User: The target is the bacterial flagellar basal body rod protein FlgB.

Target sequence: MQIVDLIGRALSIRAFYHKVVSGNIANAQTPGYREKEIDFRRELDRRTGTEAGLAPSGDAGYTVTENPGHDGLARLDGNTVNLEDQTVKLTENQLMYQALVQMASKRFAMMKYLIGEGKR

Starting binder: SAKQMELYQDGKQALKAGKLEKKKHPKNKELQAAVDRLQALLDKVDADPDSDDKALYKALSEAVKKVLKLMIELQGQKNN

The two are predicted to dock like this:
């Protein structure tokens, strides 16, 4: 597994997680809605454990679970979403996504520099 | 070398990101050890930047991968 492959996989997982958390936020007022979450450790291991270095995907390659152990005690309407908690999760995911993009951008900037030098 | 410079820059960025993740999980000993090892290997590169020590750069590559994997696994978990 090469570093660039890990960056790409991490970006993919975090983009999907952004959708899951955004869905929780959008349904913070939906009666009966229960918070969804991803198991990142399980998803990363599954993808890195494949021989090709790519998950065979046609999926939803990510496991979505409901988190009953969270501080998402059901409200009177049965909704388990804690909006403050989801906002923190969204912000943390965005920060780490940007860090991964920065790593990818540094690699592309180095490649562009070397190509420009080679043309001279 | 361009390959060594690319890996060095990967290491610098992974260290920065790993320190941010560590602040969110201050009790995670595995993350702390991974960040510390990455730092130590980068310090060795800084001490002899012209070295072509293949074992050092191989260790650096593995340390970067370890930090990236932990950053991914810990995303979305509660701070503790």
């Amino acid at each position: 597994m090469q570093i660039v492959d890990l960056i790409g996989r991490a970006l993919s997982i975090r983009a999907f997680y952004h959708k899951v958390v955004s869905g929780n936020i959008a349904n913070a007022q939906t009666p009966g809605y229960r918070e969804k979450e991803i198991d990142f450790r399980r998803e990363l291991d599954r993808r890195t454990g494949t021989e090709a270095g790519l998950a065979p995907s046609g999926d939803a390659g990510y496991t979505v679970t409901e988190n009953p152990g969270h501080d998402g005690l059901a409200r009177l309407d049965g909704n388990t979403v804690n909006l403050e908690d989801q906002t923190v999760k969204l912000t943390e995911n965005q920060l780490m996504y940007q860090a991964l993009v920065q790593m990818a951008s540094k690699r592309f900037a180095m490649m562009k520099y070397l190509i420009g030098e080679g043309k001279r | 070398s361009a390959k060594q410079m690319e890996l060095y820059q990967d290491g610098k960025q992974a260290l920065k990101a790993g320190k941010l993740e560590k602040k969110k999980h201050p009790k995670n000993k595995e993350l702390q050890a991974a960040v510390d090892r990455l730092q130590a290997l980068l310090d060795k590169v800084d001490a002899d930047p012209d070295s072509d020590d293949k074992a050092l750069y191989k260790a650096l590559s593995e340390a970067v991968k370890k930090v990236l994997k932990l950053m991914i696994e810990l995303q979305g978990q509660k701070n503790n």

Advisor: Every structure and effect here is a model's prediction, and real binding may differ.

User: What does I72S do to the binder?

Advisor: Predicted binding is about the same, so the start remains the working design. In the binder's third helix, I72 rests against target A10 and L44, whereas serine only grazes the target. New contacts from binder M5 and Q75 may compensate.

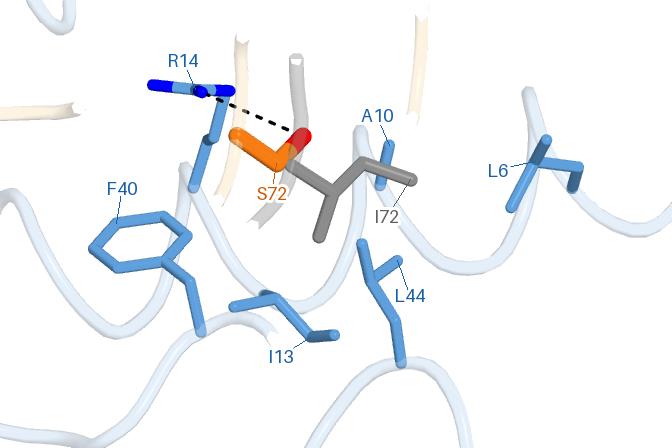
I72S near target A10 and L44, with the old side chain gray, the new one orange and target residues blue. Only one of the repeated predictions is pictured each time, with dashes for its possible hydrogen bonds; the text goes by what most predictions agree on, which may be fewer bonds.

User: And E6M, in the first helix?

Advisor: It brings a large predicted gain and becomes the working design. Glutamate forms a salt bridge with target R107; methionine still lies against that arginine and also reaches target M110 and M111. An uncharged side chain probably suits this largely nonpolar patch better.

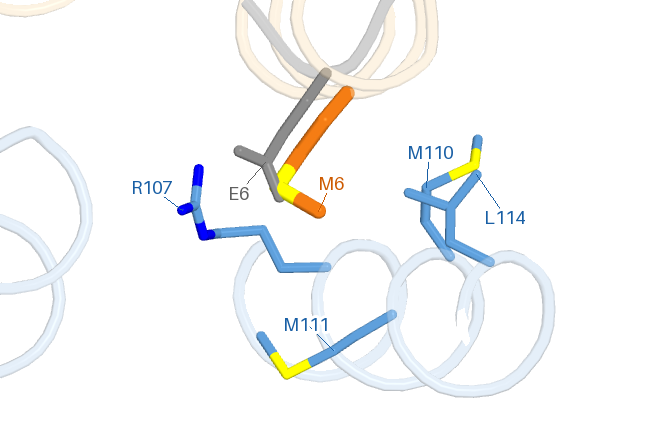
E6M beside target R107, M110 and M111.

User: What about Q75K, in the loop after the third helix?

Advisor: Predicted binding hardly moves, and the substitution is not kept. Glutamine hydrogen-bonds to target R14 and N93 and touches target Y17 and F40, while lysine retains only F40. A new bond from the binder's I72 backbone to target R14 may offset this.

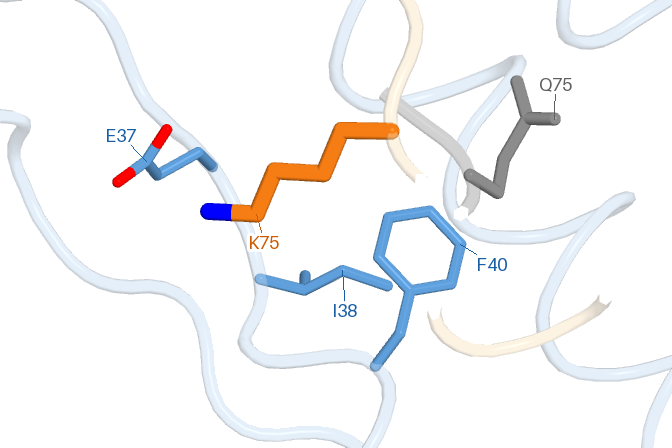
Q75K near target I38 and F40, with the old binder overlaid on the new pose.

User: How does D10Y fare?

Advisor: This design is predicted to bind far more weakly. Tyrosine reaches target I3 and I7 but gives up aspartate's salt bridge with target R107, and binder M6 loses target M111. The charge pair may matter here, or the ring may be too bulky.

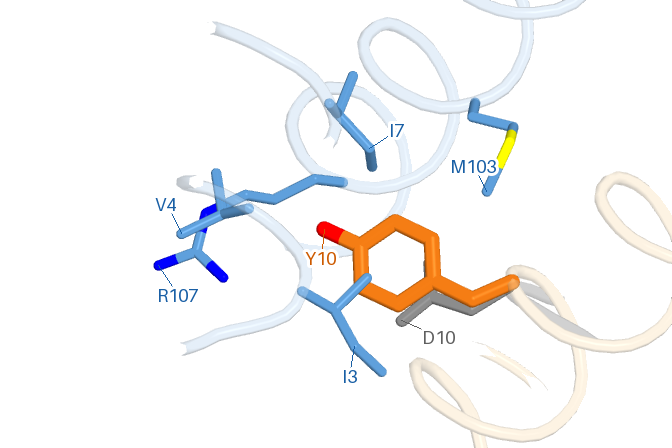
D10Y among target I3, I7, M103 and R107.

User: What happens with A14Y?

Advisor: It is expected to hurt. Alanine just brushes target M103, and tyrosine lies against both that residue and target I3. However, binder M5, E21 and K24 all lose contacts, suggesting that the ring disturbs how the first helix sits.

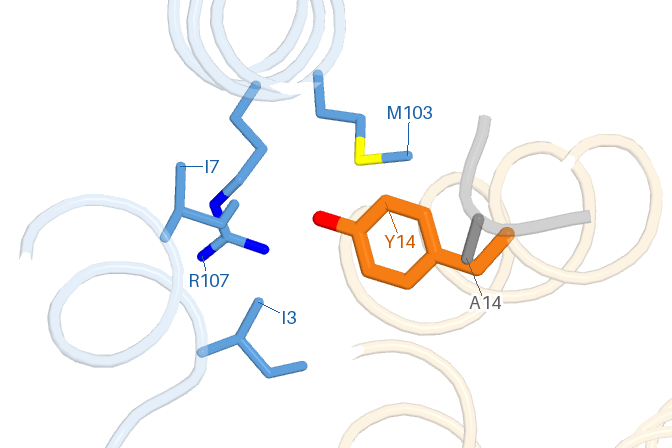
A14Y facing target I3 and M103.

User: And Q75T?

Advisor: Predicted binding is stronger, and Q75T joins E6M in the working design. Threonine keeps the hydrogen bond to target R14 and the contacts with target Y17 and F40, dropping the bond to target N93. The shorter side chain may fit more easily, though no added contact explains the gain.

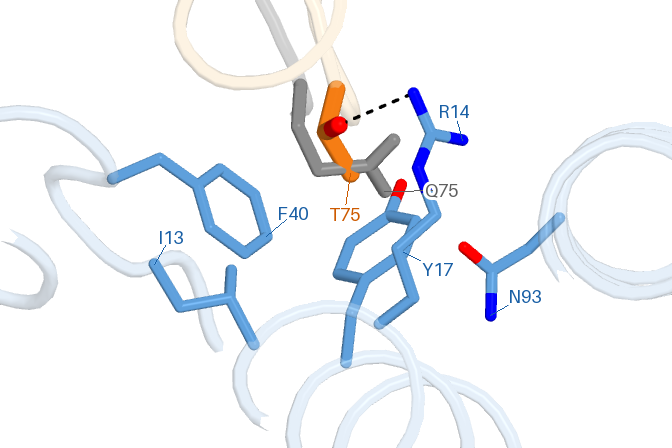
Q75T with target R14, Y17, F40 and N93.

User: What does I72V do?

Advisor: The result is a predicted loss. Valine still meets target A10 and L44 but no longer reaches target I13, and binder K65 loses target L6. Size alone is a doubtful explanation, since the smaller serine makes little difference in the starting design.

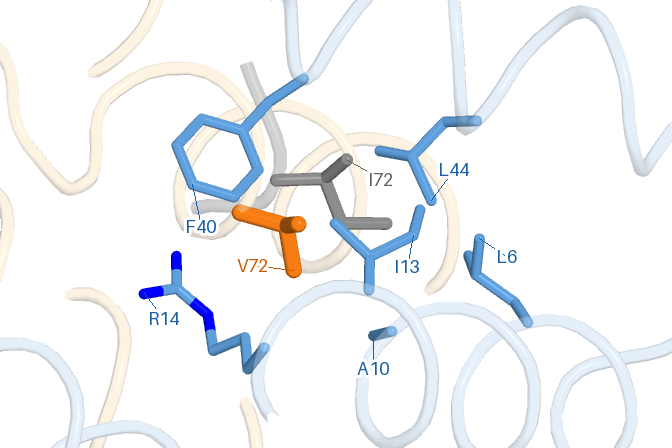
I72V near target A10, I13 and L44.

User: What about L68F together with G76M?

Advisor: Predicted binding is far weaker. Beforehand, binder L68 sits against target L6 and M103, and G76 in the loop skims target Y17. The new design cannot be placed reliably, so its contacts are unknown, and neither substitution can be singled out.

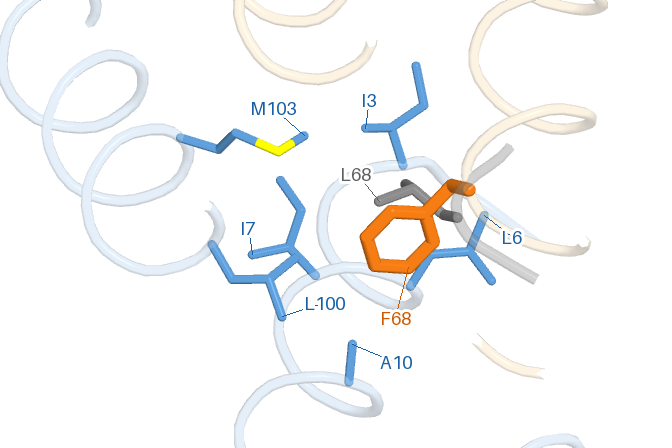
L68F with target L6, I7 and M103.

User: And E21T with T75Y?

Advisor: This pair gives a large predicted loss. Binder position 21 loses its salt bridge with target R14. At binder position 75, tyrosine leaves target Y17 and F40 for E92 and M96, bonding to R14 through its backbone instead. Both substitutions alter how that arginine is held, so either could be responsible.

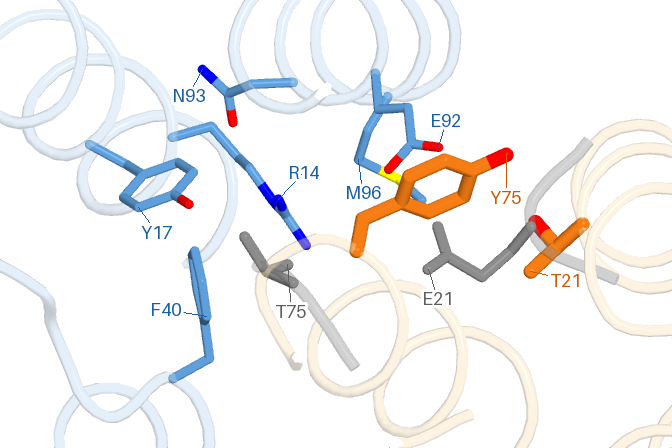
T75Y and E21T around target R14, Y17, E92 and M96.

User: How does M6Q compare?

Advisor: It is predicted to bind about as well, and methionine stays. Glutamine keeps target R107 and M110 but misses M111. This suggests that the gain from E6M owes more to removing glutamate, or reaching M110, than to methionine specifically.

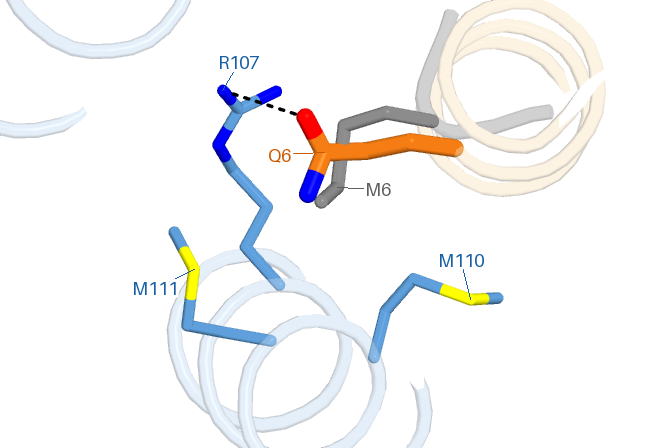
M6Q alongside target R107, M110 and M111.

User: What is the effect of L20Q?

Advisor: It is expected to hurt badly. Leucine on the first helix leans on target M96, whereas glutamine finds no lasting partner. Neighbouring binder E21 also loses target R14 and M96. A hydrophobic side chain probably holds this stretch against the target.

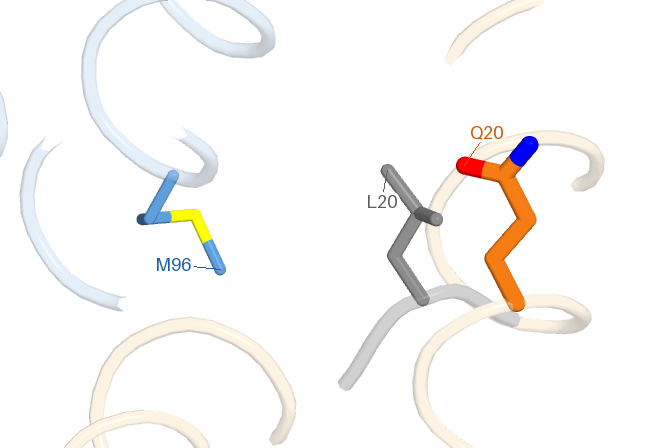
L20Q opposite target M96.

User: And Q13R?

Advisor: Predicted binding drops sharply. Glutamine touches target M103 and K106, but arginine keeps only K106, and the salt bridge between binder E21 and target R14 disappears. A positive charge near target K106 and R107 may be repelled.

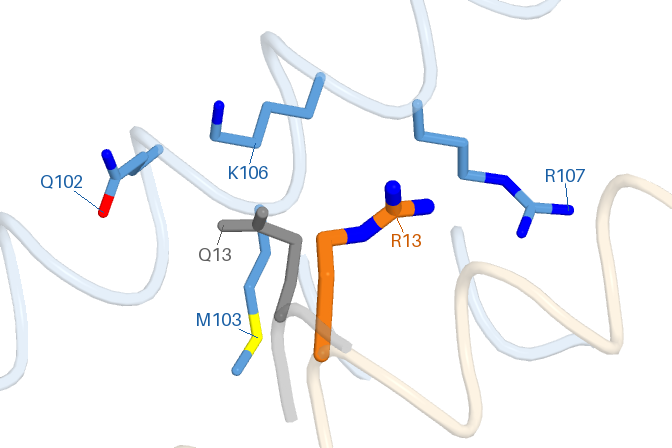
Q13R near target M103, K106 and R107.

User: What about L20Y?

Advisor: There is no appreciable predicted change, so leucine stays. Tyrosine covers target M96 as leucine does. Set beside L20Q, this suggests that the position needs a nonpolar surface but tolerates different shapes.

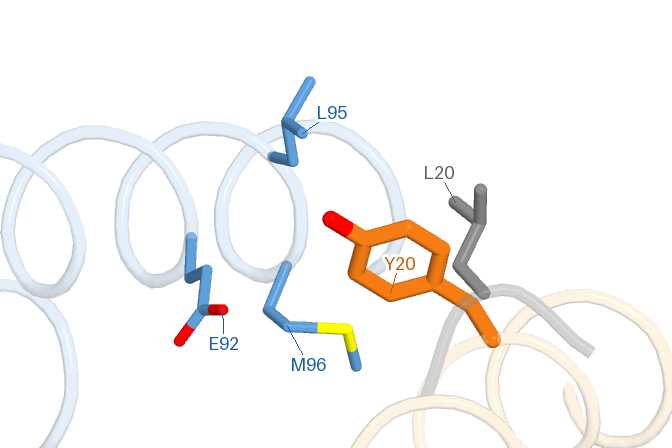
L20Y beside target E92, L95 and M96.

User: How does T75P do?

Advisor: The design is predicted to bind much more weakly. Proline retains target F40 but loses Y17 and the hydrogen bond to R14, and binder E21 loses its salt bridge. Lysine sheds similar contacts here without harm, so proline's backbone restriction may be the greater problem.

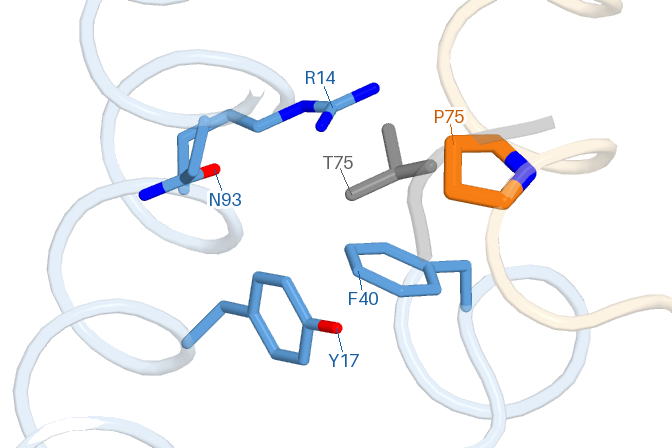
T75P with target R14, Y17 and F40.

User: What do Q9M and K24F do together?

Advisor: They yield a predicted gain, and both enter the working design. Binder position 9 touches target K106 either way. At binder position 24, lysine meets only target E92, while phenylalanine also covers target L95 and M96. Binder L20 and L68 pick up target L95 and I7, respectively. Broader hydrophobic packing is a plausible cause, though neither substitution is tested alone.

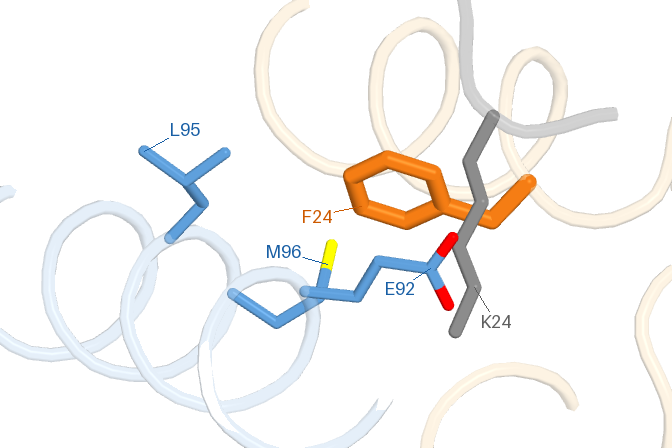
K24F facing target E92, L95 and M96.

User: And K65Y, in the third helix?

Advisor: Predicted binding stays level, and lysine is retained. Tyrosine touches target M1 and L6 but lacks lysine's contact with target I3 and its hydrogen bond to the M1 backbone. That bond therefore appears dispensable.

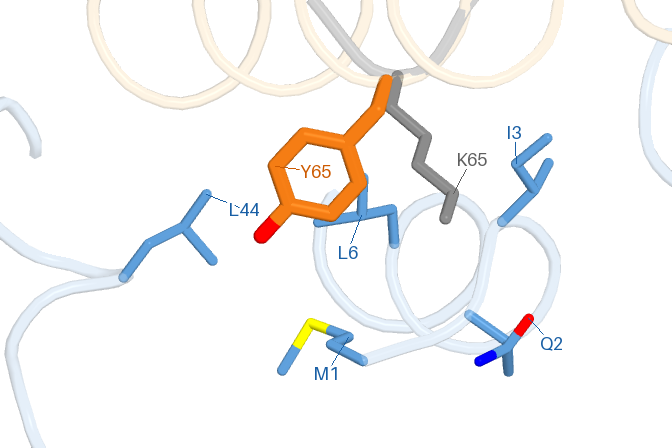
K65Y near target M1, I3 and L6.

User: What about A14Y with F24H?

Advisor: Together they cause a large predicted loss. Tyrosine again adds target I3 to alanine's contact with target M103, while histidine loses phenylalanine's hold on target E92, L95 and M96. A14Y is unfavorable alone in an earlier design, and the more polar ring at 24 may add to the damage.

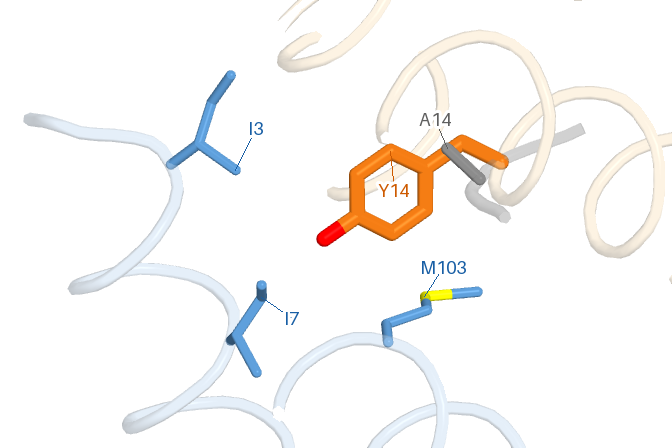
A14Y among target I3, I7 and M103.

User: What does E73D do?

Advisor: It is expected to make little difference and is not carried forward. Glutamate only skirts target R41 and L44, and the shorter aspartate makes no consistent contact, so there seems to be little to lose.

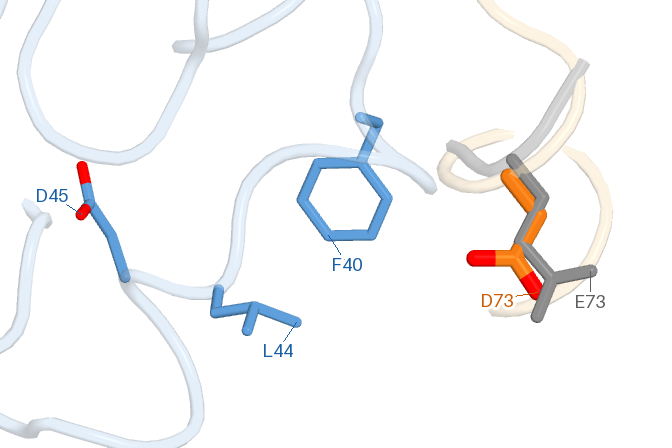
E73D near target F40, L44 and D45.

User: Which design is best overall?

Advisor: The one carrying E6M, Q9M, K24F and Q75T. It is predicted to bind far more tightly than the start, with a confidently modelled interface.

Its sequence: SAKQMMLYMDGKQALKAGKLEKKFHPKNKELQAAVDRLQALLDKVDADPDSDDKALYKALSEAVKKVLKLMIELTGQKNN

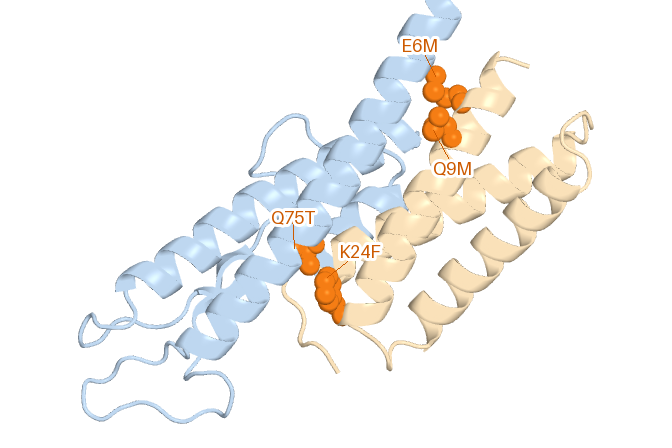
The whole final complex, with the target pale blue, the binder pale orange and side chains that differ from the start as orange spheres.

User: What does this target want from a binder?

Advisor: The predictions favor two helices covering FlgB's nonpolar patches, with polar partners for its arginines. On the binder's first helix, that means uncharged methionine or glutamine at 6 beside target M110, leucine or tyrosine at 20 on target M96, and phenylalanine at 24 over target L95 and M96, accompanied by methionine at 9. Binder D10 and E21 pair with target R107 and R14, while Q13 and a small A14 lie against target M103.

Along the third helix and the following loop, the favored design keeps L68 against target L6 and M103, I72 against target A10, I13 and L44, and a threonine at 75 that bonds to target R14. Binder positions 65 and 73 seem more forgiving.

The predictions disfavor glutamate at binder position 6, tyrosine at 10 or 14, arginine at 13, glutamine at 20, valine at 72 and proline at 75. The pairs L68F with G76M, E21T with T75Y, and A14Y with F24H are also expected to hurt.